# Variants of a minibinder against a bacterial helix-turn-helix protein

The target was a helix-turn-helix domain-containing protein from *Bifidobacterium*; the sequence shown may be one domain of it.

Target sequence: MSDDLLTPADLAAMLGMSPRTLANWRSTGKGPPYLKIGVEPPEGHQDRRKVRYQRQIAEKWALAHKYQRTVAR

Starting minibinder, the first baseline: MSKRTLYDYLANFLSNMPNMSVDDVIITLAVIQDSVDDPDVARTLARLIRILRERGSGGLREVKEELRRILRRLAQ

Predicted complex (target, then binder):
Amino acid sequence: MSDDLLTPADLAAMLGMSPRTLANWRSTGKGPPYLKIGVEPPEGHQDRRKVRYQRQIAEKWALAHKYQRTVAR
Amino acid sequence: MSKRTLYDYLANFLSNMPNMSVDDVIITLAVIQDSVDDPDVARTLARLIRILRERGSGGLREVKEELRRILRRLAQ
Repeated sequence: MSDDLLTPADLAAMLGMSPRTLANWRSTGKGPPYLKIGVEPPEGHQDRRKVRYQRQIAEKWALAHKYQRTVAR
Repeated sequence: MSKRTLYDYLANFLSNMPNMSVDDVIITLAVIQDSVDDPDVARTLARLIRILRERGSGGLREVKEELRRILRRLAQ
């Protein structure tokens, strides 16, 4: 079965941008909806959960946000 | 989309909303709405999008309240 979960690096490559841009988008409430794997940390603690993107959701976001120009060539 | 996955998306979205522009909130709602199987949730998300389009940031409090209500329902 194909893995539908992408790492930030995988999504960055798909969209033609850097993983730093995706990380900045996550910290500023931008970019595709994403999942965090694991239990939410207690208040005041660092959130070290892994970030994953579902391919289909990220693709829908890209179409809606007009970032569909990535890698189409 | 499963109820567990929907819960995780909406919870993360709600926690990030203070940092988001209204336009980014609308796009995120629309993307989630398009992927939701539950018609009651989908209709609620459509209504929230309309509120934001009409009222801009003035609608964000209601959006947050409705998202919390959906989360409570999804949790049981």

The structures and the binding effects described here were all calculated by computer; none was measured in a laboratory.

## Helix 1 beside L35 and Y34

The first variant carried a single mutation, D8S, in helix 1 of the binder. D8 sat at the edge of the interface, with only a slight contact to the target's L35. The mutation was predicted to be harmless, with binding about level with the baseline, which stayed in place. S8 still made only marginal contact, now with L35 and K36 of the target, while the binder's N16 gained a contact with G29. Exchanging a charged side chain for a small polar one probably mattered little where so little was being touched.

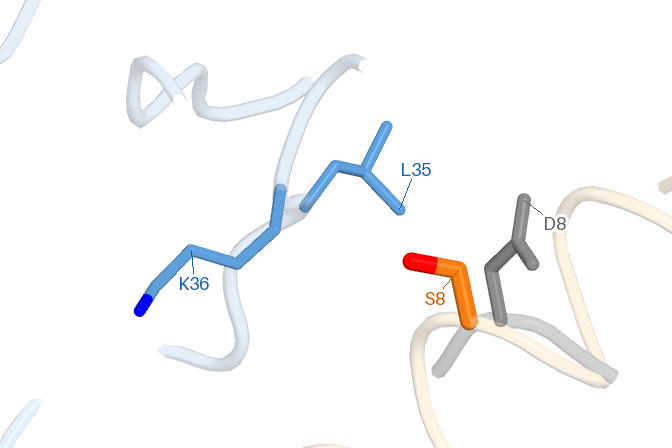
Close-up of D8S near target residues L35 and K36, with the old side chain in gray, the new one in orange and the target in blue. Throughout, dashed lines are the polar contacts of just the one model drawn; the text counts only contacts that most of the models share.

The next variant combined N12D, D24A and V31L. In the baseline, N12 in helix 1 hydrogen-bonded to the backbone of the target's Y34 and lay against that residue. D24 in helix 2 hydrogen-bonded to H65, and V31, also in helix 2, rested on P33, K60 and W61. The variant is expected to be a far weaker binder, so the baseline was kept. The model gave no reliable placement for the complex, so no new contacts can be described. Losing the polar partner for H65 may have contributed, but the three mutations were not separated.

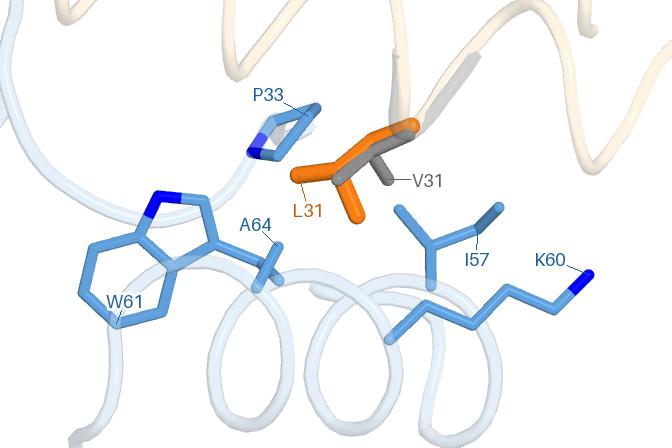
Close-up of V31L, laid onto the earlier design's pose, near target residues P33, I57, K60, W61 and A64.

N12Y was then made alone, replacing the asparagine that bonded to the backbone of Y34 with a large aromatic residue. Predicted binding was weaker, and the baseline did not change. The modelled position of Y12 was too uncertain to interpret. A plausible reason is that tyrosine is too bulky for a site where the smaller asparagine side chain had fitted against Y34.

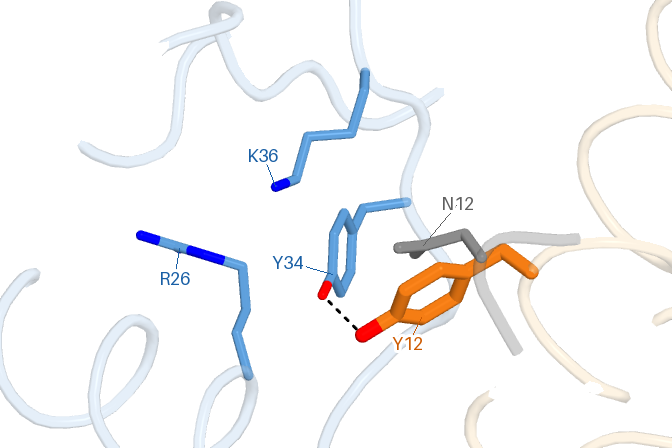
Close-up of N12Y near target residues R26, Y34 and K36.

Another variant joined N12D to S15Y in helix 1 and L45I in helix 3. N12 had its usual contacts with Y34, whereas neither S15 nor L45 had a steady contact with the target. Predicted affinity decreased greatly, and the baseline was retained. Again the complex was not placed with confidence. The negative charge at position 12 may have suited Y34 poorly, but S15Y also added considerable bulk, and the contacts cannot tell the two apart.

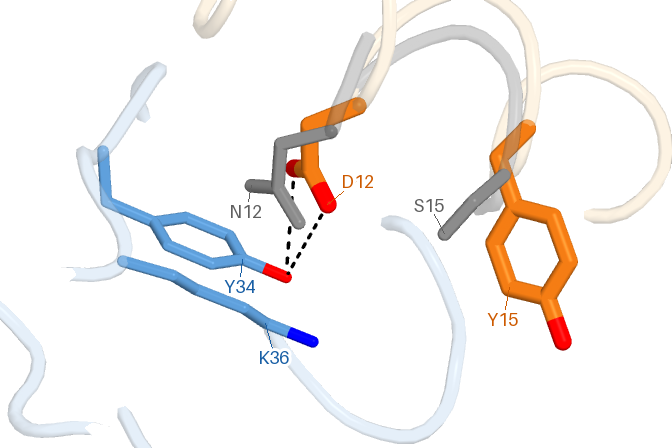
Close-up of N12D and S15Y near target residues Y34 and K36.

## Position 9 and the patch from P33 to I57

Y9, in helix 1, had the broadest set of contacts in the baseline: it lay against P33, Y34, L35, Q54 and I57 of the target and hydrogen-bonded to Q54. The single mutation Y9W exchanged one aromatic side chain for a larger one. It was predicted to be harmful, and the baseline stood. No dependable pose emerged for W9. The extra size of tryptophan is the likeliest difficulty, since its aromatic, largely nonpolar character should otherwise have suited these neighbors.

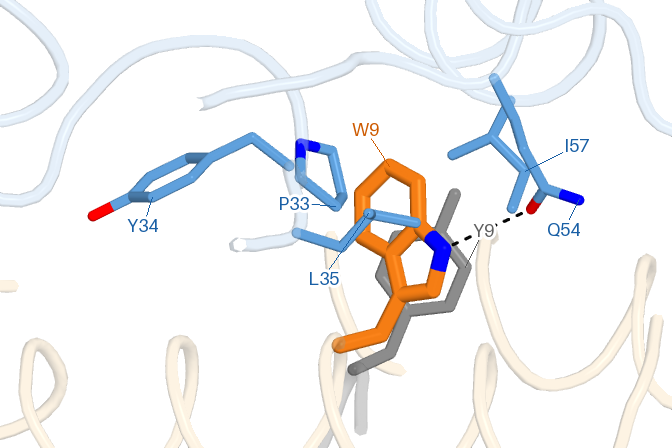
Close-up of Y9W near target residues P33, Y34, L35, Q54 and I57.

Y9F came next, together with D24L and S35W in helix 2. Y9F removed only the hydroxyl group from the side chain in the P33–I57 patch. D24 had been hydrogen-bonded to H65, and S35 to K60. The combination is expected to be a much weaker binder, and it was not carried forward. The model could not position it reliably. Two polar side chains that met polar target residues had been replaced by nonpolar ones, which may explain the loss, but no single mutation can be blamed.

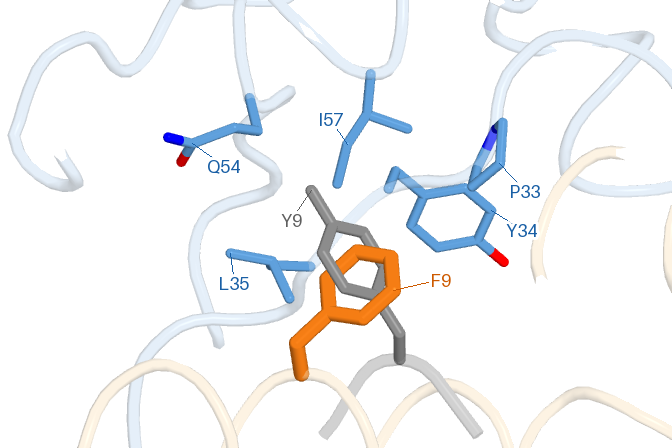
Close-up of Y9F near target residues P33, Y34, L35, Q54 and I57.

## Helix 4 and the middle of helix 2

K64R altered a residue in helix 4 that had no steady contact with the target. Predicted binding was essentially unchanged, and the baseline remained. R64 had no steady contact either, although V31 no longer touched P33. The mutation kept the positive charge at a site away from the interface, which fits the neutral result.

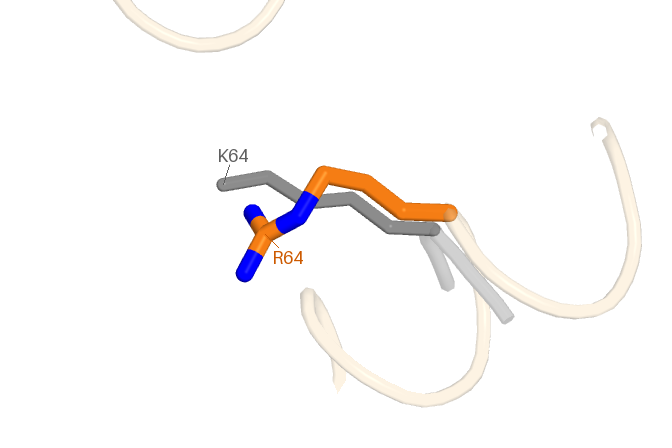
Close-up of K64R, with no target residue close enough to be drawn.

I32F changed a helix 2 residue that likewise lacked a steady contact with the target. Predicted affinity increased greatly, and the variant became the new baseline. F32 now rested against P33, while V31 lost its own contact there. The larger aromatic side chain probably offered P33 a better nonpolar surface, though this one exchange of contacts does not fully account for so large a gain.

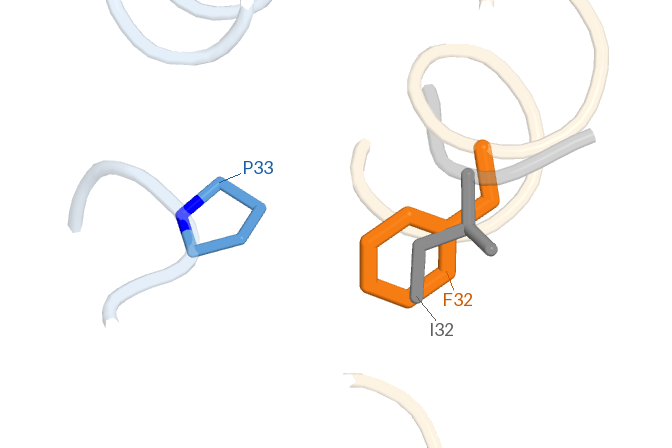
Close-up of I32F near target residue P33.

From this baseline, F32W put a still larger aromatic group in the place of the phenylalanine that met P33. The variant is expected to be a far weaker binder, so F32 was kept. W32 had no trustworthy modelled position. Since phenylalanine and tryptophan are both aromatic, the added bulk is the more likely problem.

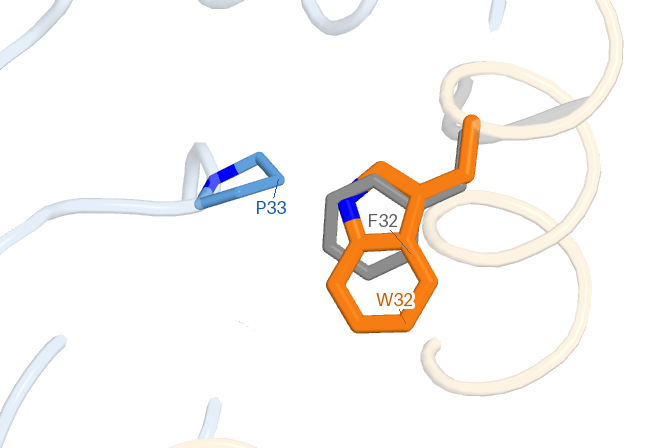
Close-up of F32W, laid onto the earlier design's pose, near target residue P33.

## Helix 2 beside K60

S35E replaced a small helix 2 residue that hydrogen-bonded to the target's K60 with a longer, acidic one. Predicted binding was weaker, and the baseline was unchanged. E35 did form a salt bridge with K60 and also touched I57, but the backbone hydrogen bond from the binder's D34 to K60 was lost. D34 already supplied a negative charge to this lysine, so a second one may have added too little to repay the disturbance.

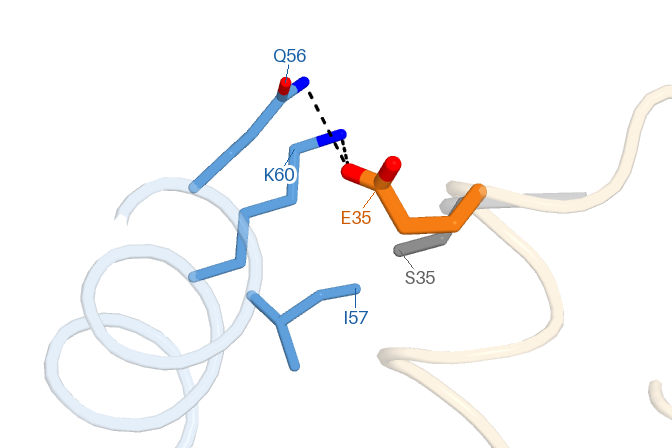
Close-up of S35E near target residues Q56, I57 and K60.

## Both helices around Y34, P33 and G29

The following variant combined N12D, N16E and F32W. N12 held the backbone of Y34, N16 in helix 1 hydrogen-bonded to the same target residue, and F32 lay on P33. The combination was predicted to be very harmful, and the baseline was retained. It had no dependable pose. F32W had already been strongly unfavorable alone and may account for much of the result, leaving the effects of the two new acids unresolved.

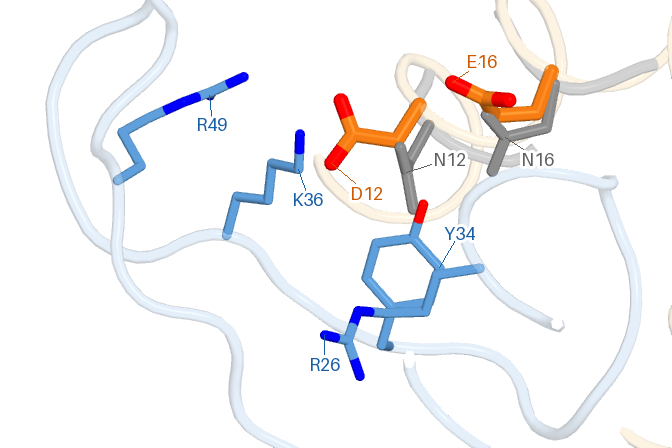
Close-up of N12D and N16E, laid onto the earlier design's pose, near target residues R26, Y34, K36 and R49.

Next came Y9F, N19K and V31I together. Y9 still spanned the patch from P33 to I57 with its hydrogen bond to Q54; N19, near the end of helix 1, had only slight contact with S27, T28 and G29; V31 touched K60 and W61. The variant is expected to be a stronger binder, and it became the baseline. F9 kept every packing contact of the tyrosine but not the hydrogen bond. K19 hydrogen-bonded to the backbone of R26 and S27 and lay along S27, T28 and G29, and I31 added I57 to its contacts. The longer side chain at 19 and the larger nonpolar one at 31 plausibly helped, but their shares are unknown.

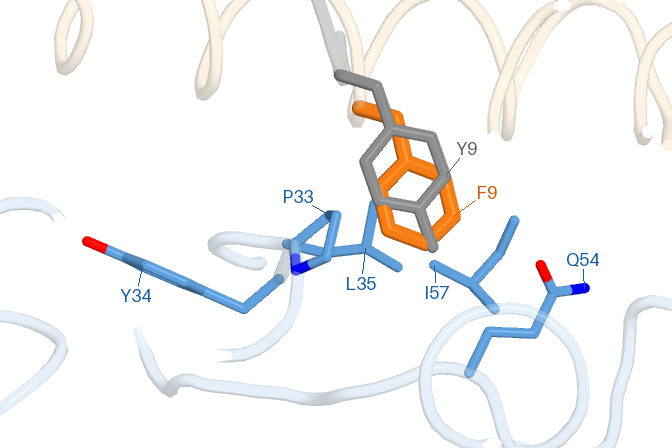
Close-up of Y9F near target residues P33, Y34, L35, Q54 and I57.

D8A, N16Q and D38S were then tested as a set. D8 had its slight contact with L35, N16 its hydrogen bond to Y34, and D38, in a loop, no steady contact. Predicted binding was stronger, and this variant became the new baseline. A8 settled against L35, and Q16 kept the hydrogen bond while also lying against Y34. S38 remained without a steady contact. Elsewhere F32 gained I57, while K19 lost its hydrogen bond to the backbone of R26 and its packing against S27. A nonpolar residue beside L35 and a longer amide beside Y34 are reasonable explanations, though neither was isolated.

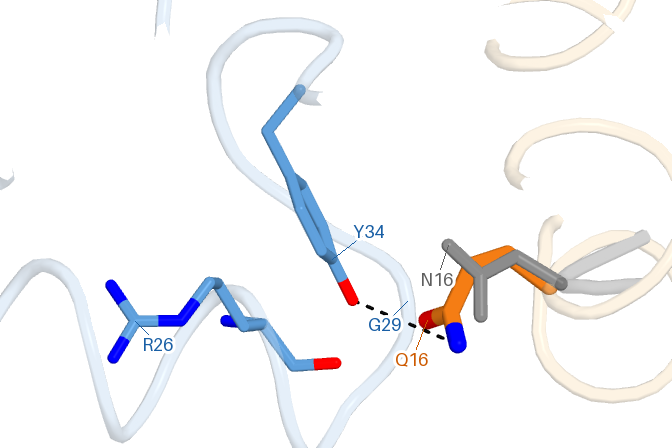
Close-up of N16Q near target residues R26, G29 and Y34.

## The N-terminus and the end of helix 1

M1E, S2D and K19H were combined. M1 lay against the target's I57, S2 hydrogen-bonded to D3, and K19 bonded to the backbone of S27 while touching T28 and G29. Predicted affinity decreased greatly, and the baseline was kept. E1 lost contact with I57; D2 turned to the target's own M1, bonding to its backbone; and H19 kept only slight contact with T28 and G29. The binder's T5 also lost its hydrogen bond and packing with D3, and Q16 its packing against Y34. Adding two acids near nonpolar I57 and acidic D3 was probably unfavorable, although K19H may have contributed as well.

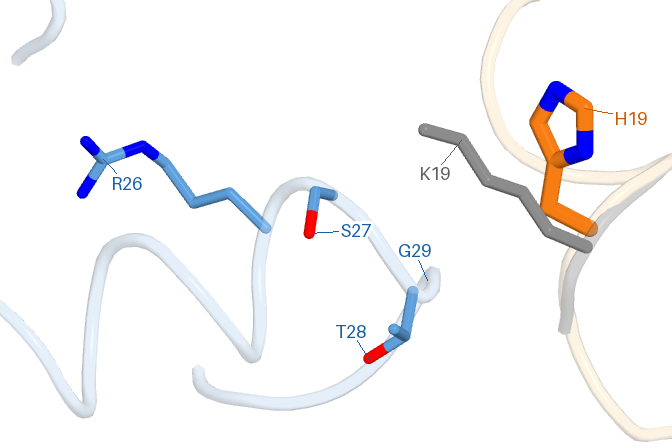
Close-up of K19H near target residues R26, S27, T28 and G29.

## Position 32 between P33 and I57

F32Y added a hydroxyl group to the helix 2 side chain that touched P33 and I57. The mutation was predicted to be harmless, neither better nor worse than the baseline, which stayed as it was. Y32 kept both contacts. The similar size and shared aromatic character of the two side chains probably explain the tolerance.

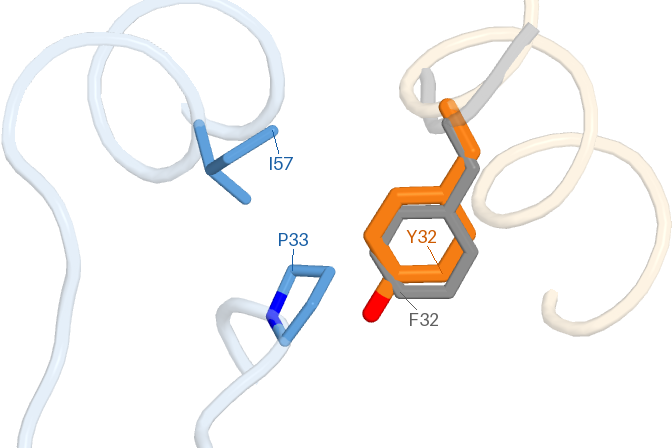
Close-up of F32Y near target residues P33 and I57.

The same F32Y was then joined by M1Q and A8V. M1 touched I57, A8 touched L35, and F32 touched both P33 and I57. The variant is expected to be a far weaker binder, and the baseline was not replaced. Q1 lost I57, V8 still met L35, and Y32 hydrogen-bonded to Q54 and kept I57 but left P33. S2 and T5 also lost their contacts with D3. Because F32Y had been neutral alone, M1Q, A8V or the combination is more suspect; a polar side chain at position 1 may have suited I57 poorly.

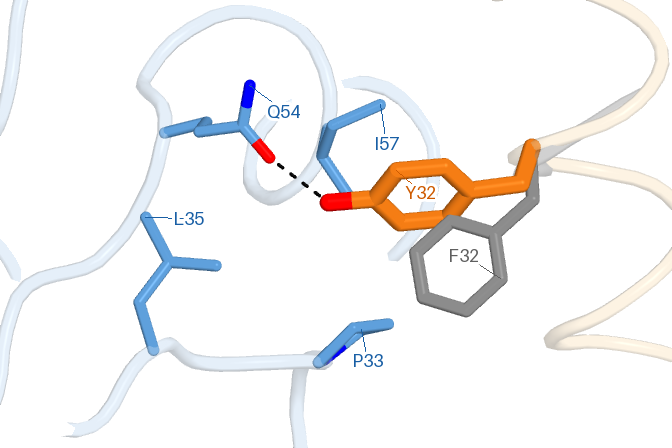
Close-up of F32Y near target residues P33, L35, Q54 and I57.

F9A, I31K and F32Y formed another set. F9 covered P33, Y34, L35, Q54 and I57; I31 covered I57, K60 and W61; and F32 touched P33 and I57. The set was predicted to be severely harmful, and the baseline stood. Its pose was not reliable. F9A removed a large nonpolar surface and I31K placed a positive charge near K60, either of which could plausibly weaken binding.

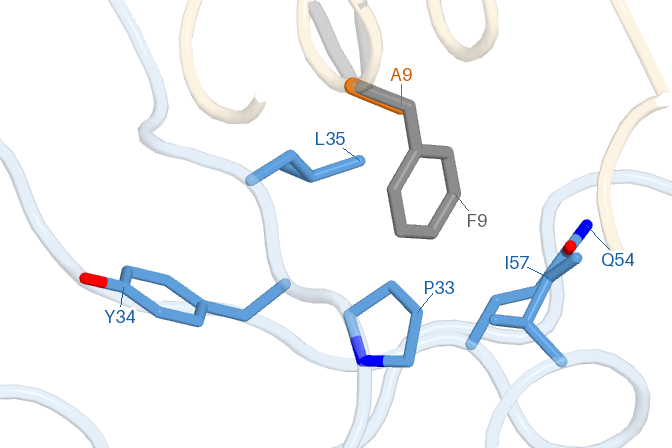
Close-up of F9A, laid onto the earlier design's pose, near target residues P33, Y34, L35, Q54 and I57.

## The final design

The variant carrying D8A, N16Q and D38S remained the overall best. With the earlier I32F, Y9F, N19K and V31I, it is expected to be a far stronger binder than the starting design.

Final design: MSKRTLYAFLANFLSQMPKMSVDDVIITLAIFQDSVDSPDVARTLARLIRILRERGSGGLREVKEELRRILRRLAQ

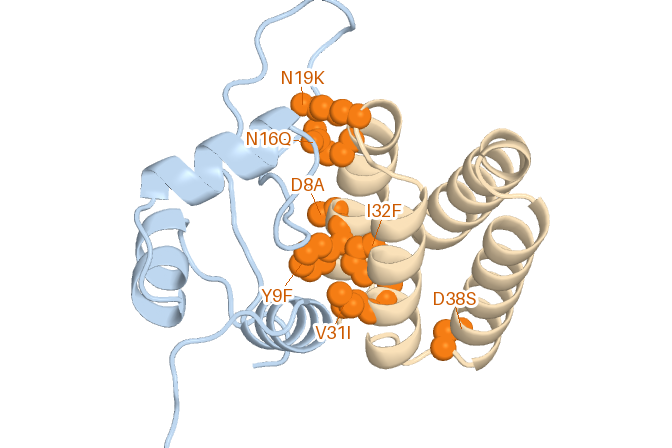
The whole final complex, with the target in pale blue, the binder in pale orange and the side chains that differ from the start as orange spheres.

## What this target wants from a binder

The predictions favor a nonpolar center that meets P33, L35, I57 and W61. Position 9 wants an aromatic side chain of moderate size: phenylalanine served in the best design, tryptophan was unfavorable alone, and alanine appeared only in a losing set. Position 32 favors phenylalanine, accepts tyrosine and is expected to suffer badly from tryptophan. Isoleucine suits position 31; leucine and lysine there appeared only in losing combinations, so their own effects remain open.

Around Y34, the predictions favor neutral amides: asparagine at 12 and glutamine at 16. Tyrosine at 12 was unfavorable alone. Acids at either position occurred only in weak combinations, which advises caution rather than proving harm. Alanine at 8 fits beside L35, and lysine at 19 reaches the S27–G29 stretch, though the benefit of each was seen only within a set.

At K60, the best design pairs the acidic D34 with a small, polar S35; glutamate at 35 was unfavorable despite its added salt bridge. At the N-terminus, M1 meets I57 while S2 and T5 meet D3. Both polar replacements of M1 lost its contact, but always alongside other mutations. Positions 38 and 64 lie outside the contacts and offer little evident leverage. Overall, the predictions favor filling the nonpolar patch without excess bulk and matching the polar residues around it, while a new charge or hydrogen bond alone does not ensure a gain.